Designing a nanobody against HMF1

The target is protein HMF1 from Saccharomycetales: MVQTVTWKDVEQQGNPLLSPAVKSNGHVFTSGCLGTDKNGKIPESLVEQTENAIRNLQKVLETSGSSLDKVLKVLLFISDASFVGEVNKVYGKYFKSKPSRSCVVVGFPNKAVKVEIECVAEFLPLSAKL

The starting nanobody, numbered sequentially along its chain, is: QVQLQESGGGLVQAGGSLRLSCAASGGTSNIVEIGWFRQAPGKEREFVAASMWKGSDTYYADSVRGRFTISRDNAKNTVYLEMNSLKPEDTAVYYCAAKVWLRIDDTRYREEVFWGQGTQVTVSS

Folding the sequences together gives this model.
Amino acid sequence: MVQTVTWKDVEQQGNPLLSPAVKSNGHVFTSGCLGTDKNGKIPESLVEQTENAIRNLQKVLETSGSSLDKVLKVLLFISDASFVGEVNKVYGKYFKSKPSRSCVVVGFPNKAVKVEIECVAEFLPLSAKL
Amino acid sequence: QVQLQESGGGLVQAGGSLRLSCAASGGTSNIVEIGWFRQAPGKEREFVAASMWKGSDTYYADSVRGRFTISRDNAKNTVYLEMNSLKPEDTAVYYCAAKVWLRIDDTRYREEVFWGQGTQVTVSS
Repeated sequence: MVQTVTWKDVEQQGNPLLSPAVKSNGHVFTSGCLGTDKNGKIPESLVEQTENAIRNLQKVLETSGSSLDKVLKVLLFISDASFVGEVNKVYGKYFKSKPSRSCVVVGFPNKAVKVEIECVAEFLPLSAKL
Repeated sequence: QVQLQESGGGLVQAGGSLRLSCAASGGTSNIVEIGWFRQAPGKEREFVAASMWKGSDTYYADSVRGRFTISRDNAKNTVYLEMNSLKPEDTAVYYCAAKVWLRIDDTRYREEVFWGQGTQVTVSS
């Protein structure tokens, strides 16, 4: 059964065309998370955007009943190849479980965006605990 | 540590209704999911229903879907199981269970499940 995590659940205004995450068969599929701060603004700093994006992803996962250490697959999008080194330094602090990952350079609709991250993660519901 | 106390069990005739309560205390901010299991005499403990502690997701065993409703009151740290159209097969000890995350570091959690003492539900013919 597919369950939808809502923007209300993650305490964000969100985008009405999509959900922050969808859950099915013990898996969480997240939308892409941007490096927005608490006020919904995108800071200029690459390091800040990267930390914010990962923290935003963490919030979505935890609301979905998952966590960063349960991530199976990451898609990491950056706007410039020169960013990869610094993004990896930040990323490594958070993804200690070393999930599978693709990292690609893309153009973003909003030119202020430098980093976007999404993932597939596992969740183990209470019903599976016996 | 999280502590769970069930109440509301009792004797009811088939077709009747009961409402179970589970009051949670001690570190309730760490609860991620809470729900109900039951164990009938001579049977293995089985899942009944669960709710995410934050968010709106609920889950039901097929045997109770449409008859039982799980809900919660976060202001009271309490989860409820409203049981309608009860059958003799619903006779069991009902246990509240909470899945709790205990932070290991900035990004990882240890997962533990805490159990209540149980409350008896008996459905007579």

All structures and outcomes here are computed predictions, and none has been checked by experiment.

Problem: The starting nanobody is the first baseline. Could G55R, D106I and V113F give it a tighter hold on the target?

Solution: No, the predicted hold is looser. In the baseline, binder G55 grazes target D9, the D106 backbone hydrogen-bonds to target Q58, and V113 rests against target L126 and K129. The larger side chains may fit poorly, but the variant has no reliable pose to show this.

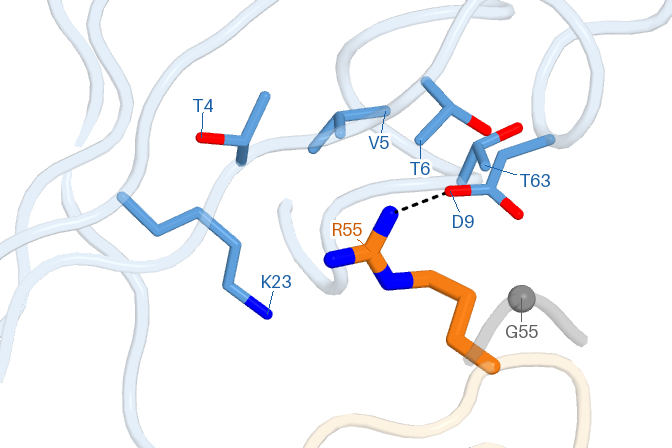
G55R near target D9 and K23, with the old residue gray, the new one orange and the target's residues blue. Here and below, any dashes link polar atoms that lie close in one sampled model; some don't hold up in repeat predictions, and the text doesn't count them.

Problem: What's the binding verdict on G55V, D57S and Y109D?

Solution: Unfavorable, with weaker binding predicted. The mutations remove binder D57's salt bridge to target K23 and replace Y109, which hydrogen-bonds to target E62, with an acid. Charge repulsion is plausible, though the new geometry is uncertain.

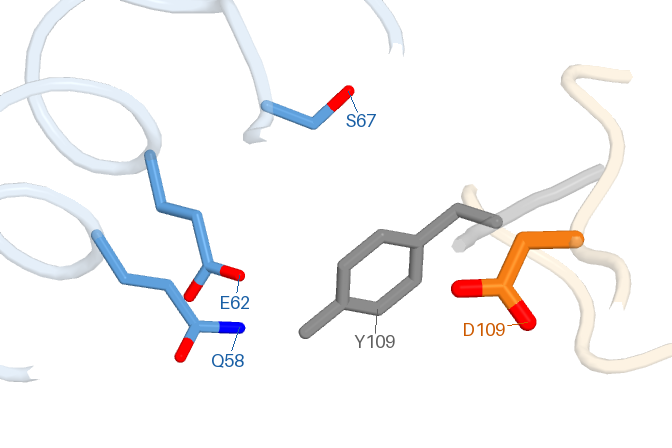
Y109D overlaid on the baseline pose, near target E62 and S67.

Problem: How would you describe the impact of G55A and K99Q on binding?

Solution: Positive, according to the prediction. In CDR2, A55 adds a methyl group against target D9. In CDR3, Q99 meets target K129, whereas K99 touched target L126 and hydrogen-bonded to the L124 backbone. Binder R103 also gains a salt bridge to target E62. Either mutation could be responsible, and both enter the baseline.

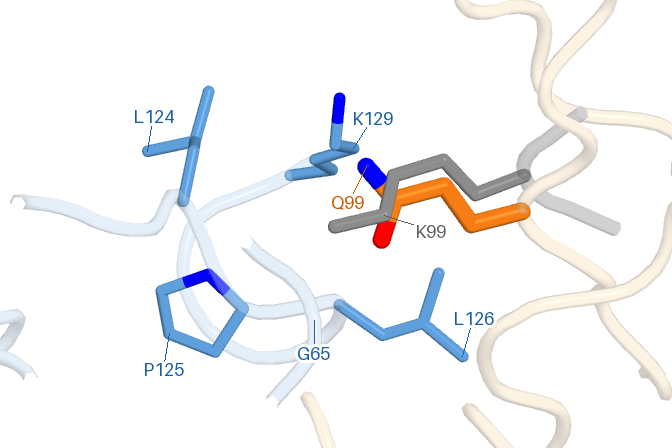
K99Q near target L124, L126 and K129.

Problem: What's the predicted effect of I34M, Y59F and W101R on binding?

Solution: Positive. Binder W101 lay against target G65, S66, S67 and K70. Arginine hydrogen-bonds to S67 and the S66 backbone, which may suit this polar loop despite K70's like charge. Binder F59 loses the hydroxyl that bonded to target K23 but touches target Q3 and F123. M34, like I34, only brushes target L126. All three carry forward.

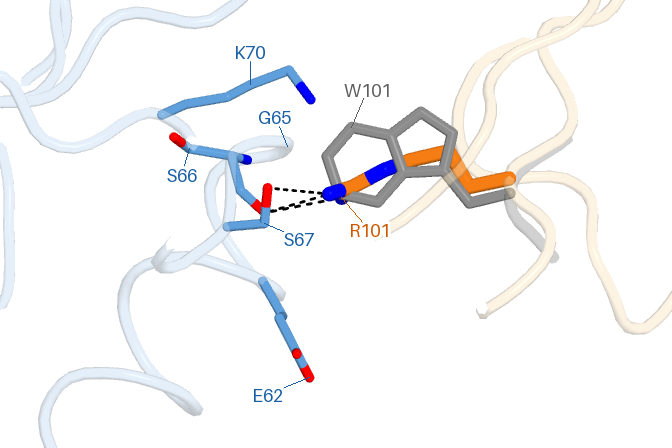
W101R near target S66, S67 and K70.

Problem: Where does a variant with S56K and D106Y stand relative to the baseline?

Solution: Far behind in predicted binding. Binder S56 hydrogen-bonds to target D9, and binder D106 forms a salt bridge with target R55. Bulkier replacements may disrupt these pairings, but the variant cannot be placed reliably.

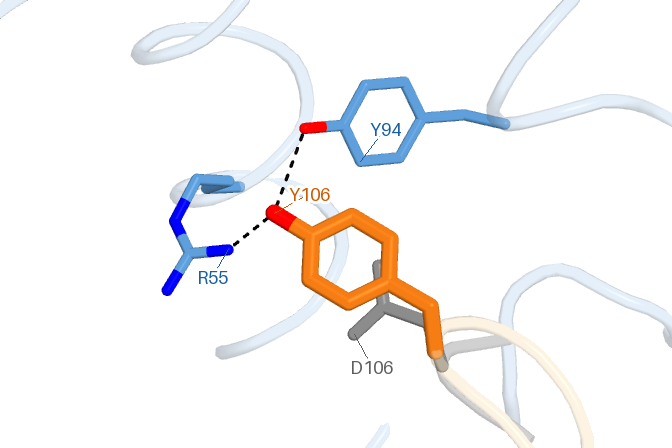
D106Y near target R55 and Y94.

Problem: Assume F59W and T107N are introduced. Is binding predicted to rise or drop?

Solution: It is predicted to drop. Binder T107 nestles against target L68 and Y94, whereas the more polar asparagine only skims the area, suggesting that this packing matters. Binder W59 still reaches target Q3, but Y109 loses its hydrogen bond to target E62.

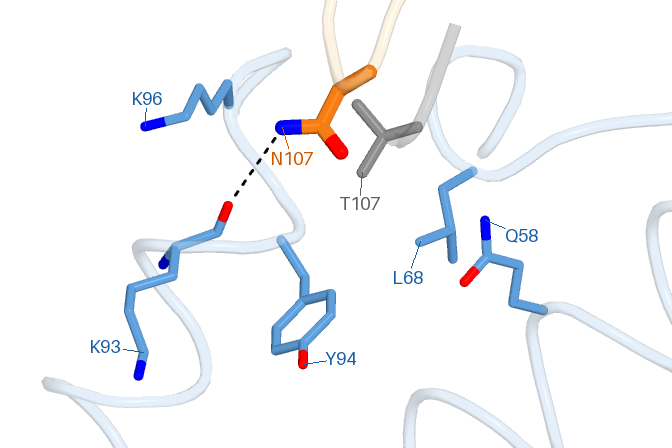
T107N near target L68 and Y94.

Problem: Could A50V and E111Y give the binder a tighter hold?

Solution: No, a much looser hold is predicted, with no dependable pose. Binder A50 sits against target L126, where valine may be too large, and tyrosine cannot replace E111's salt bridge to target K70.

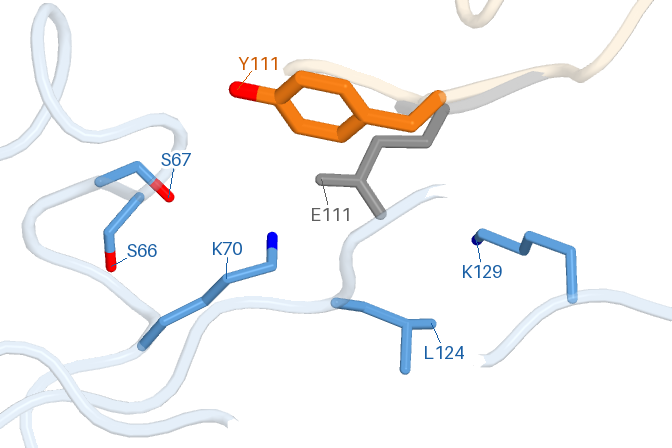
E111Y overlaid on the baseline pose, near target K70 and K129.

Problem: What's the binding verdict on A55I and R103S?

Solution: Unfavorable, as computed binding weakens. Binder I55 still touches target D9, but neighboring S56 loses its hydrogen bonding to that residue, perhaps through crowding. Binder S103 also gives up the salt bridge to target E62.

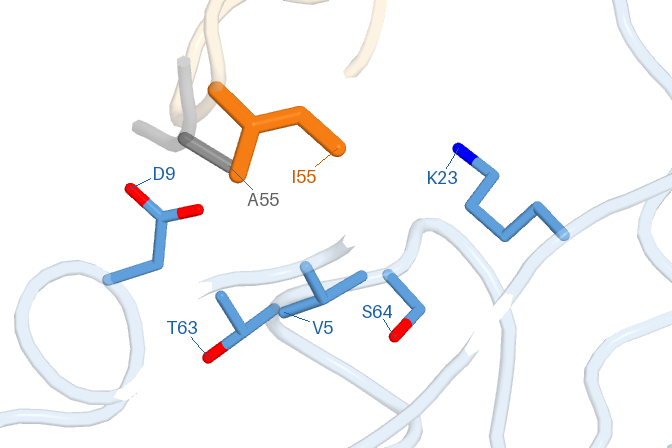
A55I near target V5 and D9.

Problem: How would you describe the impact of R101L, R103P and R108T?

Solution: Strongly negative for predicted binding. Leucine cannot reproduce binder R101's hydrogen bonds to target S66 and S67, and proline cannot pair with target E62. Binder R108's contact with target D69 may also suffer. Without a trustworthy pose, the cause stays open.

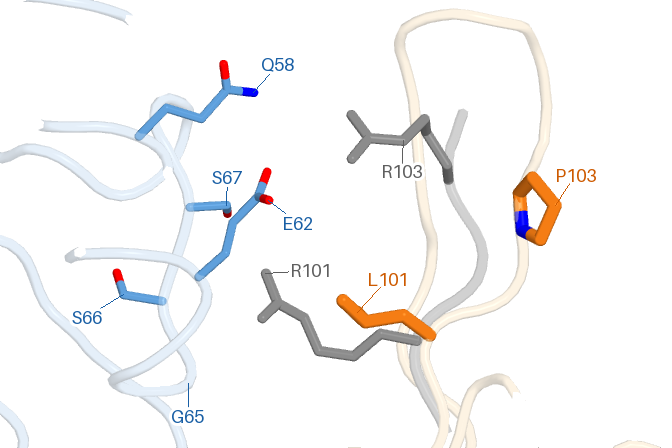
R101L and R103P overlaid on the baseline pose, near target E62, S66 and S67.

Problem: What's the predicted effect of D106N, T107V and R108G on binding?

Solution: Positive. Binder N106 trades a salt bridge with target R55 for hydrogen bonds to target K96 and the K93 backbone. V107 has threonine's shape without its hydroxyl, which plausibly suits the hydrophobic target L68 and Y94, and its backbone now bonds to L68 instead of D69. Binder G108 hardly reaches target D69. All three join the baseline.

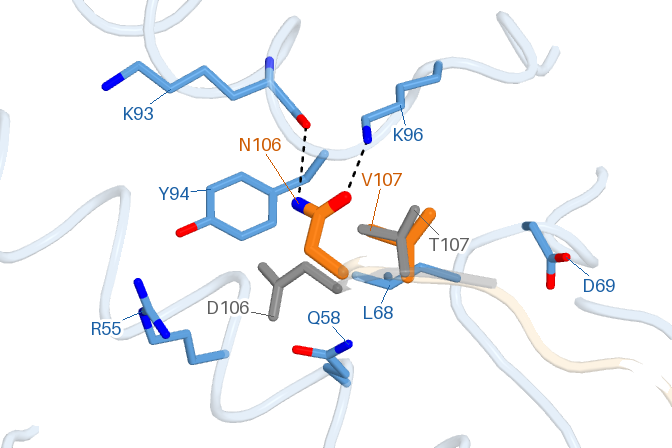
T107V and D106N near target L68, K93, Y94 and K96.

Problem: Where do F59Y, V107T and G108S leave the binder relative to the baseline?

Solution: Behind in predicted binding. Binder Y59 regains its hydrogen bond to target K23 and S108 touches target D69, but N106 loses its bond to target K93. That loss, or returning a hydroxyl beside target L68 and Y94, may outweigh the gains.

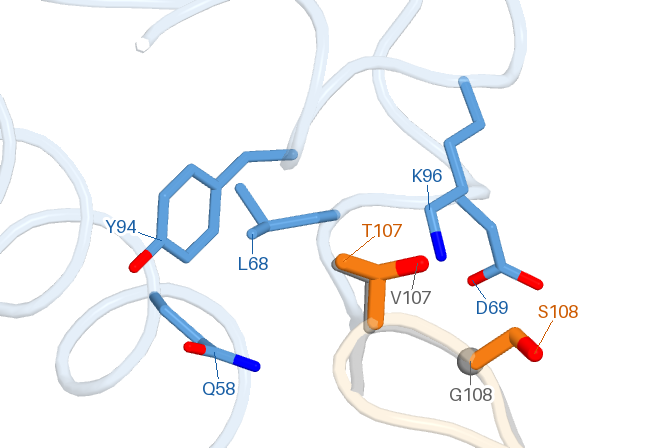
V107T and G108S near target L68, D69 and Y94.

Problem: Assume E33F and D57Y are introduced. Which way is binding predicted to move?

Solution: Sharply down, and no convincing pose emerges. Binder E33 hydrogen-bonds to the target L126 backbone, and D57 pairs with target K23. Large, uncharged rings probably substitute poorly for these acids.

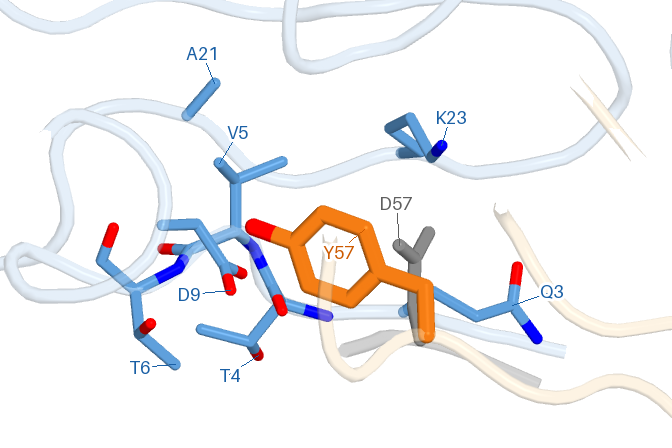
D57Y overlaid on the baseline pose, near target Q3 and K23.

Problem: Could D105N, N106R and V107R tighten the hold?

Solution: No, the modelled hold loosens. Binder residues 105 and 106 lose steady contact with the target, including their salt bridge and hydrogen bond to its K96. Binder R107 reaches the target K93 backbone but abandons L68 and Y94. Added positive charge may be unwelcome beside these lysines.

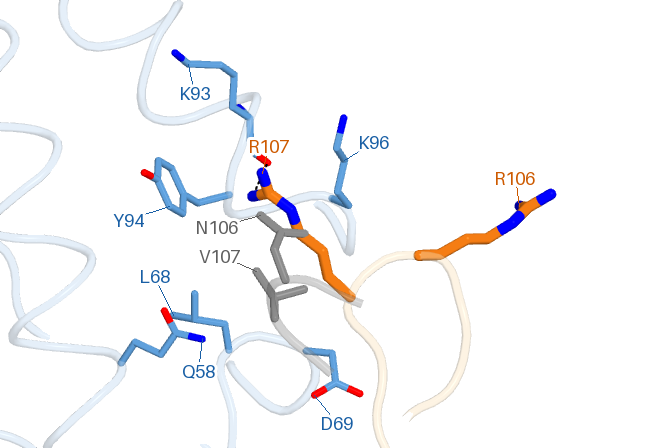
V107R and N106R near target K93, Y94 and K96.

Problem: What's the binding verdict on D57N, Y109A and V113R?

Solution: Indifferent, with no real change predicted, so the baseline stays. Binder N57 replaces the salt bridge with hydrogen bonds to target K23 and the T4 backbone, and puts no like charge near target D9. A109 loses tyrosine's contacts with target E62 and S67, while R113 bonds to the target backbone at L126 and A128. Gains and losses may cancel.

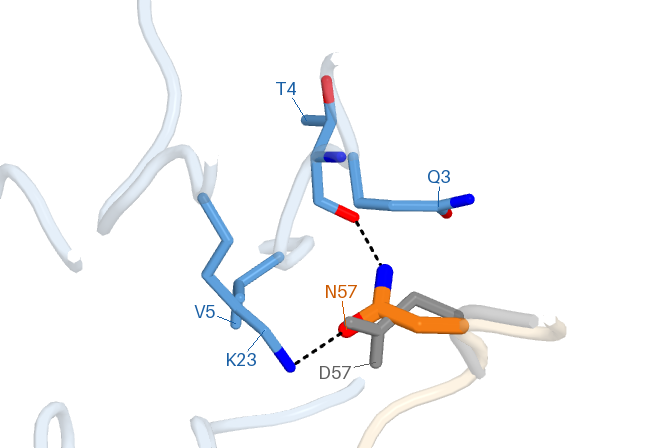
D57N near target Q3, T4 and K23.

Problem: How would you describe the impact of V100R and R103P?

Solution: Negligible for predicted binding, and neither is kept. Binder position 100 has no steady target contact either way. P103 loses the salt bridge to target E62, so that pairing seems dispensable, or is offset by a new one between binder E111 and target K129.

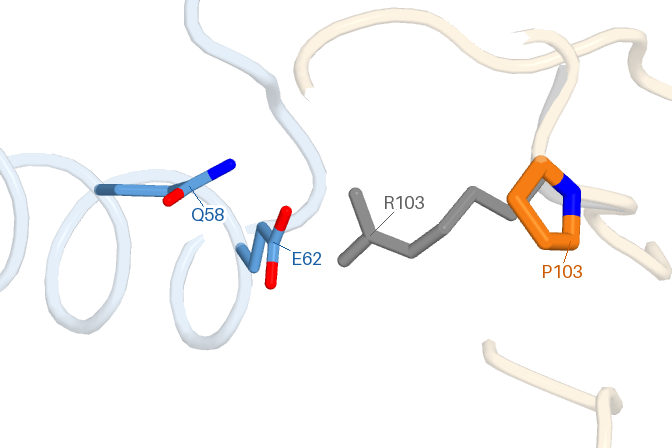
R103P near target Q58 and E62.

Problem: What's the predicted effect of D57I and N106T on binding?

Solution: Negative. Binder I57 keeps touching target Q3 but cannot pair with K23. Binder T106 retains its backbone bond to target Q58 but loses those to K93 and K96. Either polar loss could explain the decline.

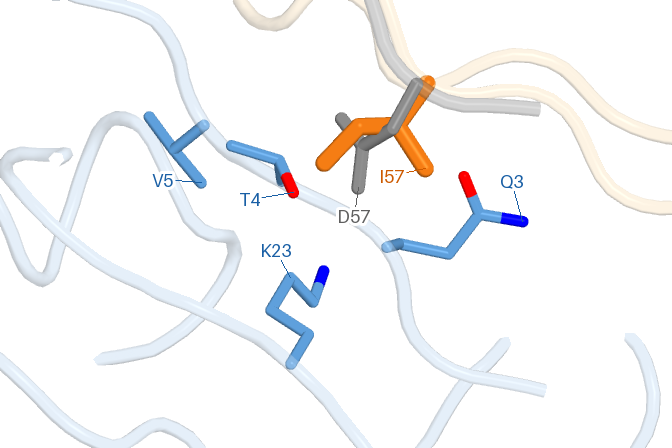
D57I near target Q3 and K23.

Problem: Where does a variant with A55G, F59Y and V107T stand against the baseline?

Solution: Far behind in computed binding. Binder G55 scarcely meets target D9, and N106 loses its bonds to target K93 and K96. New hydrogen bonds from binder Y59 and T107 apparently do not compensate. The earlier step containing F59Y and V107T cost less, hinting that alanine's methyl matters, although that step also included G108S.

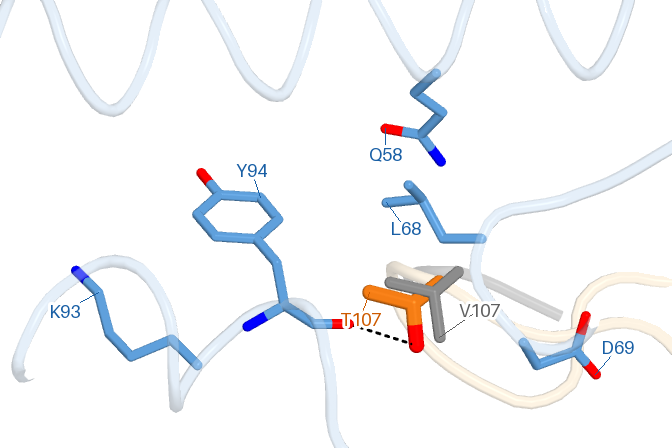
V107T near target L68, D69 and Y94.

Problem: Assume D57G and G108R are introduced. Is binding predicted to rise or drop?

Solution: It is predicted to drop steeply. Binder G57 loses the salt bridge to target K23 and most contact with Q3. Binder R108 leans on target D69, but N106 lets go of target K93 and K96, perhaps because glycine at 108 helped the loop settle.

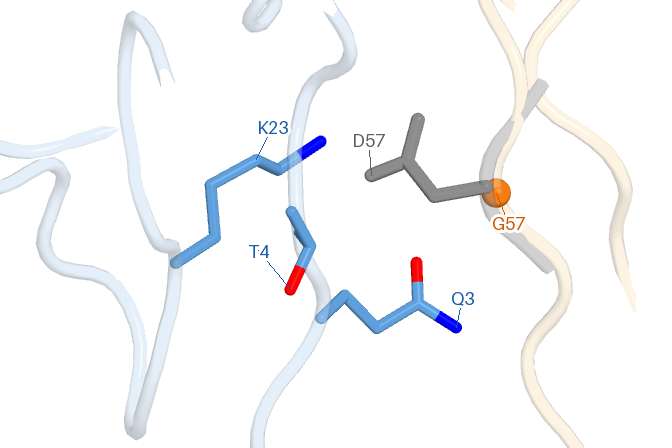
D57G near target Q3 and K23.

The best design carries I34M, G55A, Y59F, K99Q, W101R, D106N, T107V and R108G. Its interface is confidently modelled, and it is predicted to bind far better than the start: QVQLQESGGGLVQAGGSLRLSCAASGGTSNIVEMGWFRQAPGKEREFVAASMWKASDTFYADSVRGRFTISRDNAKNTVYLEMNSLKPEDTAVYYCAAQVRLRIDNVGYREEVFWGQGTQVTVSS

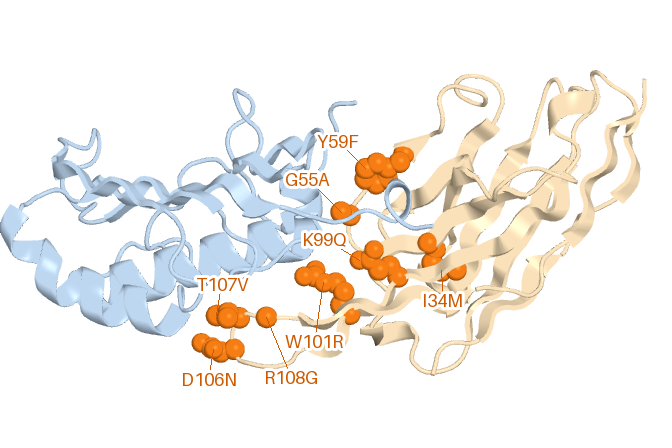
The final complex, with the target pale blue, the binder pale orange and the mutated side chains as orange spheres.

Every step combines mutations, so preferences at single positions are inferences. In CDR3, the predictions favor a compact hydrophobic side chain at 107 against target L68 and Y94, with asparagine at 106 bonding to target K93 and K96, and glycine at 108. They also favor arginine at 101 for target S66 and S67, and acids at 105 and 111 facing target K96 and K70.

In CDR2, they favor alanine at 55 and serine at 56 beside target D9, aspartate or possibly asparagine at 57 for target K23, and phenylalanine at 59 against target Q3. Binder E33, F37, F47, A50, Q99 and V113 gather around target L126, while 100, 103, 109 and 113 tolerate some change. The predictions argue against bulky residues at 33, 50, 55 and 56, added positive charge across 105 to 108, and any side chain at 57 that gives up the polar link to target K23.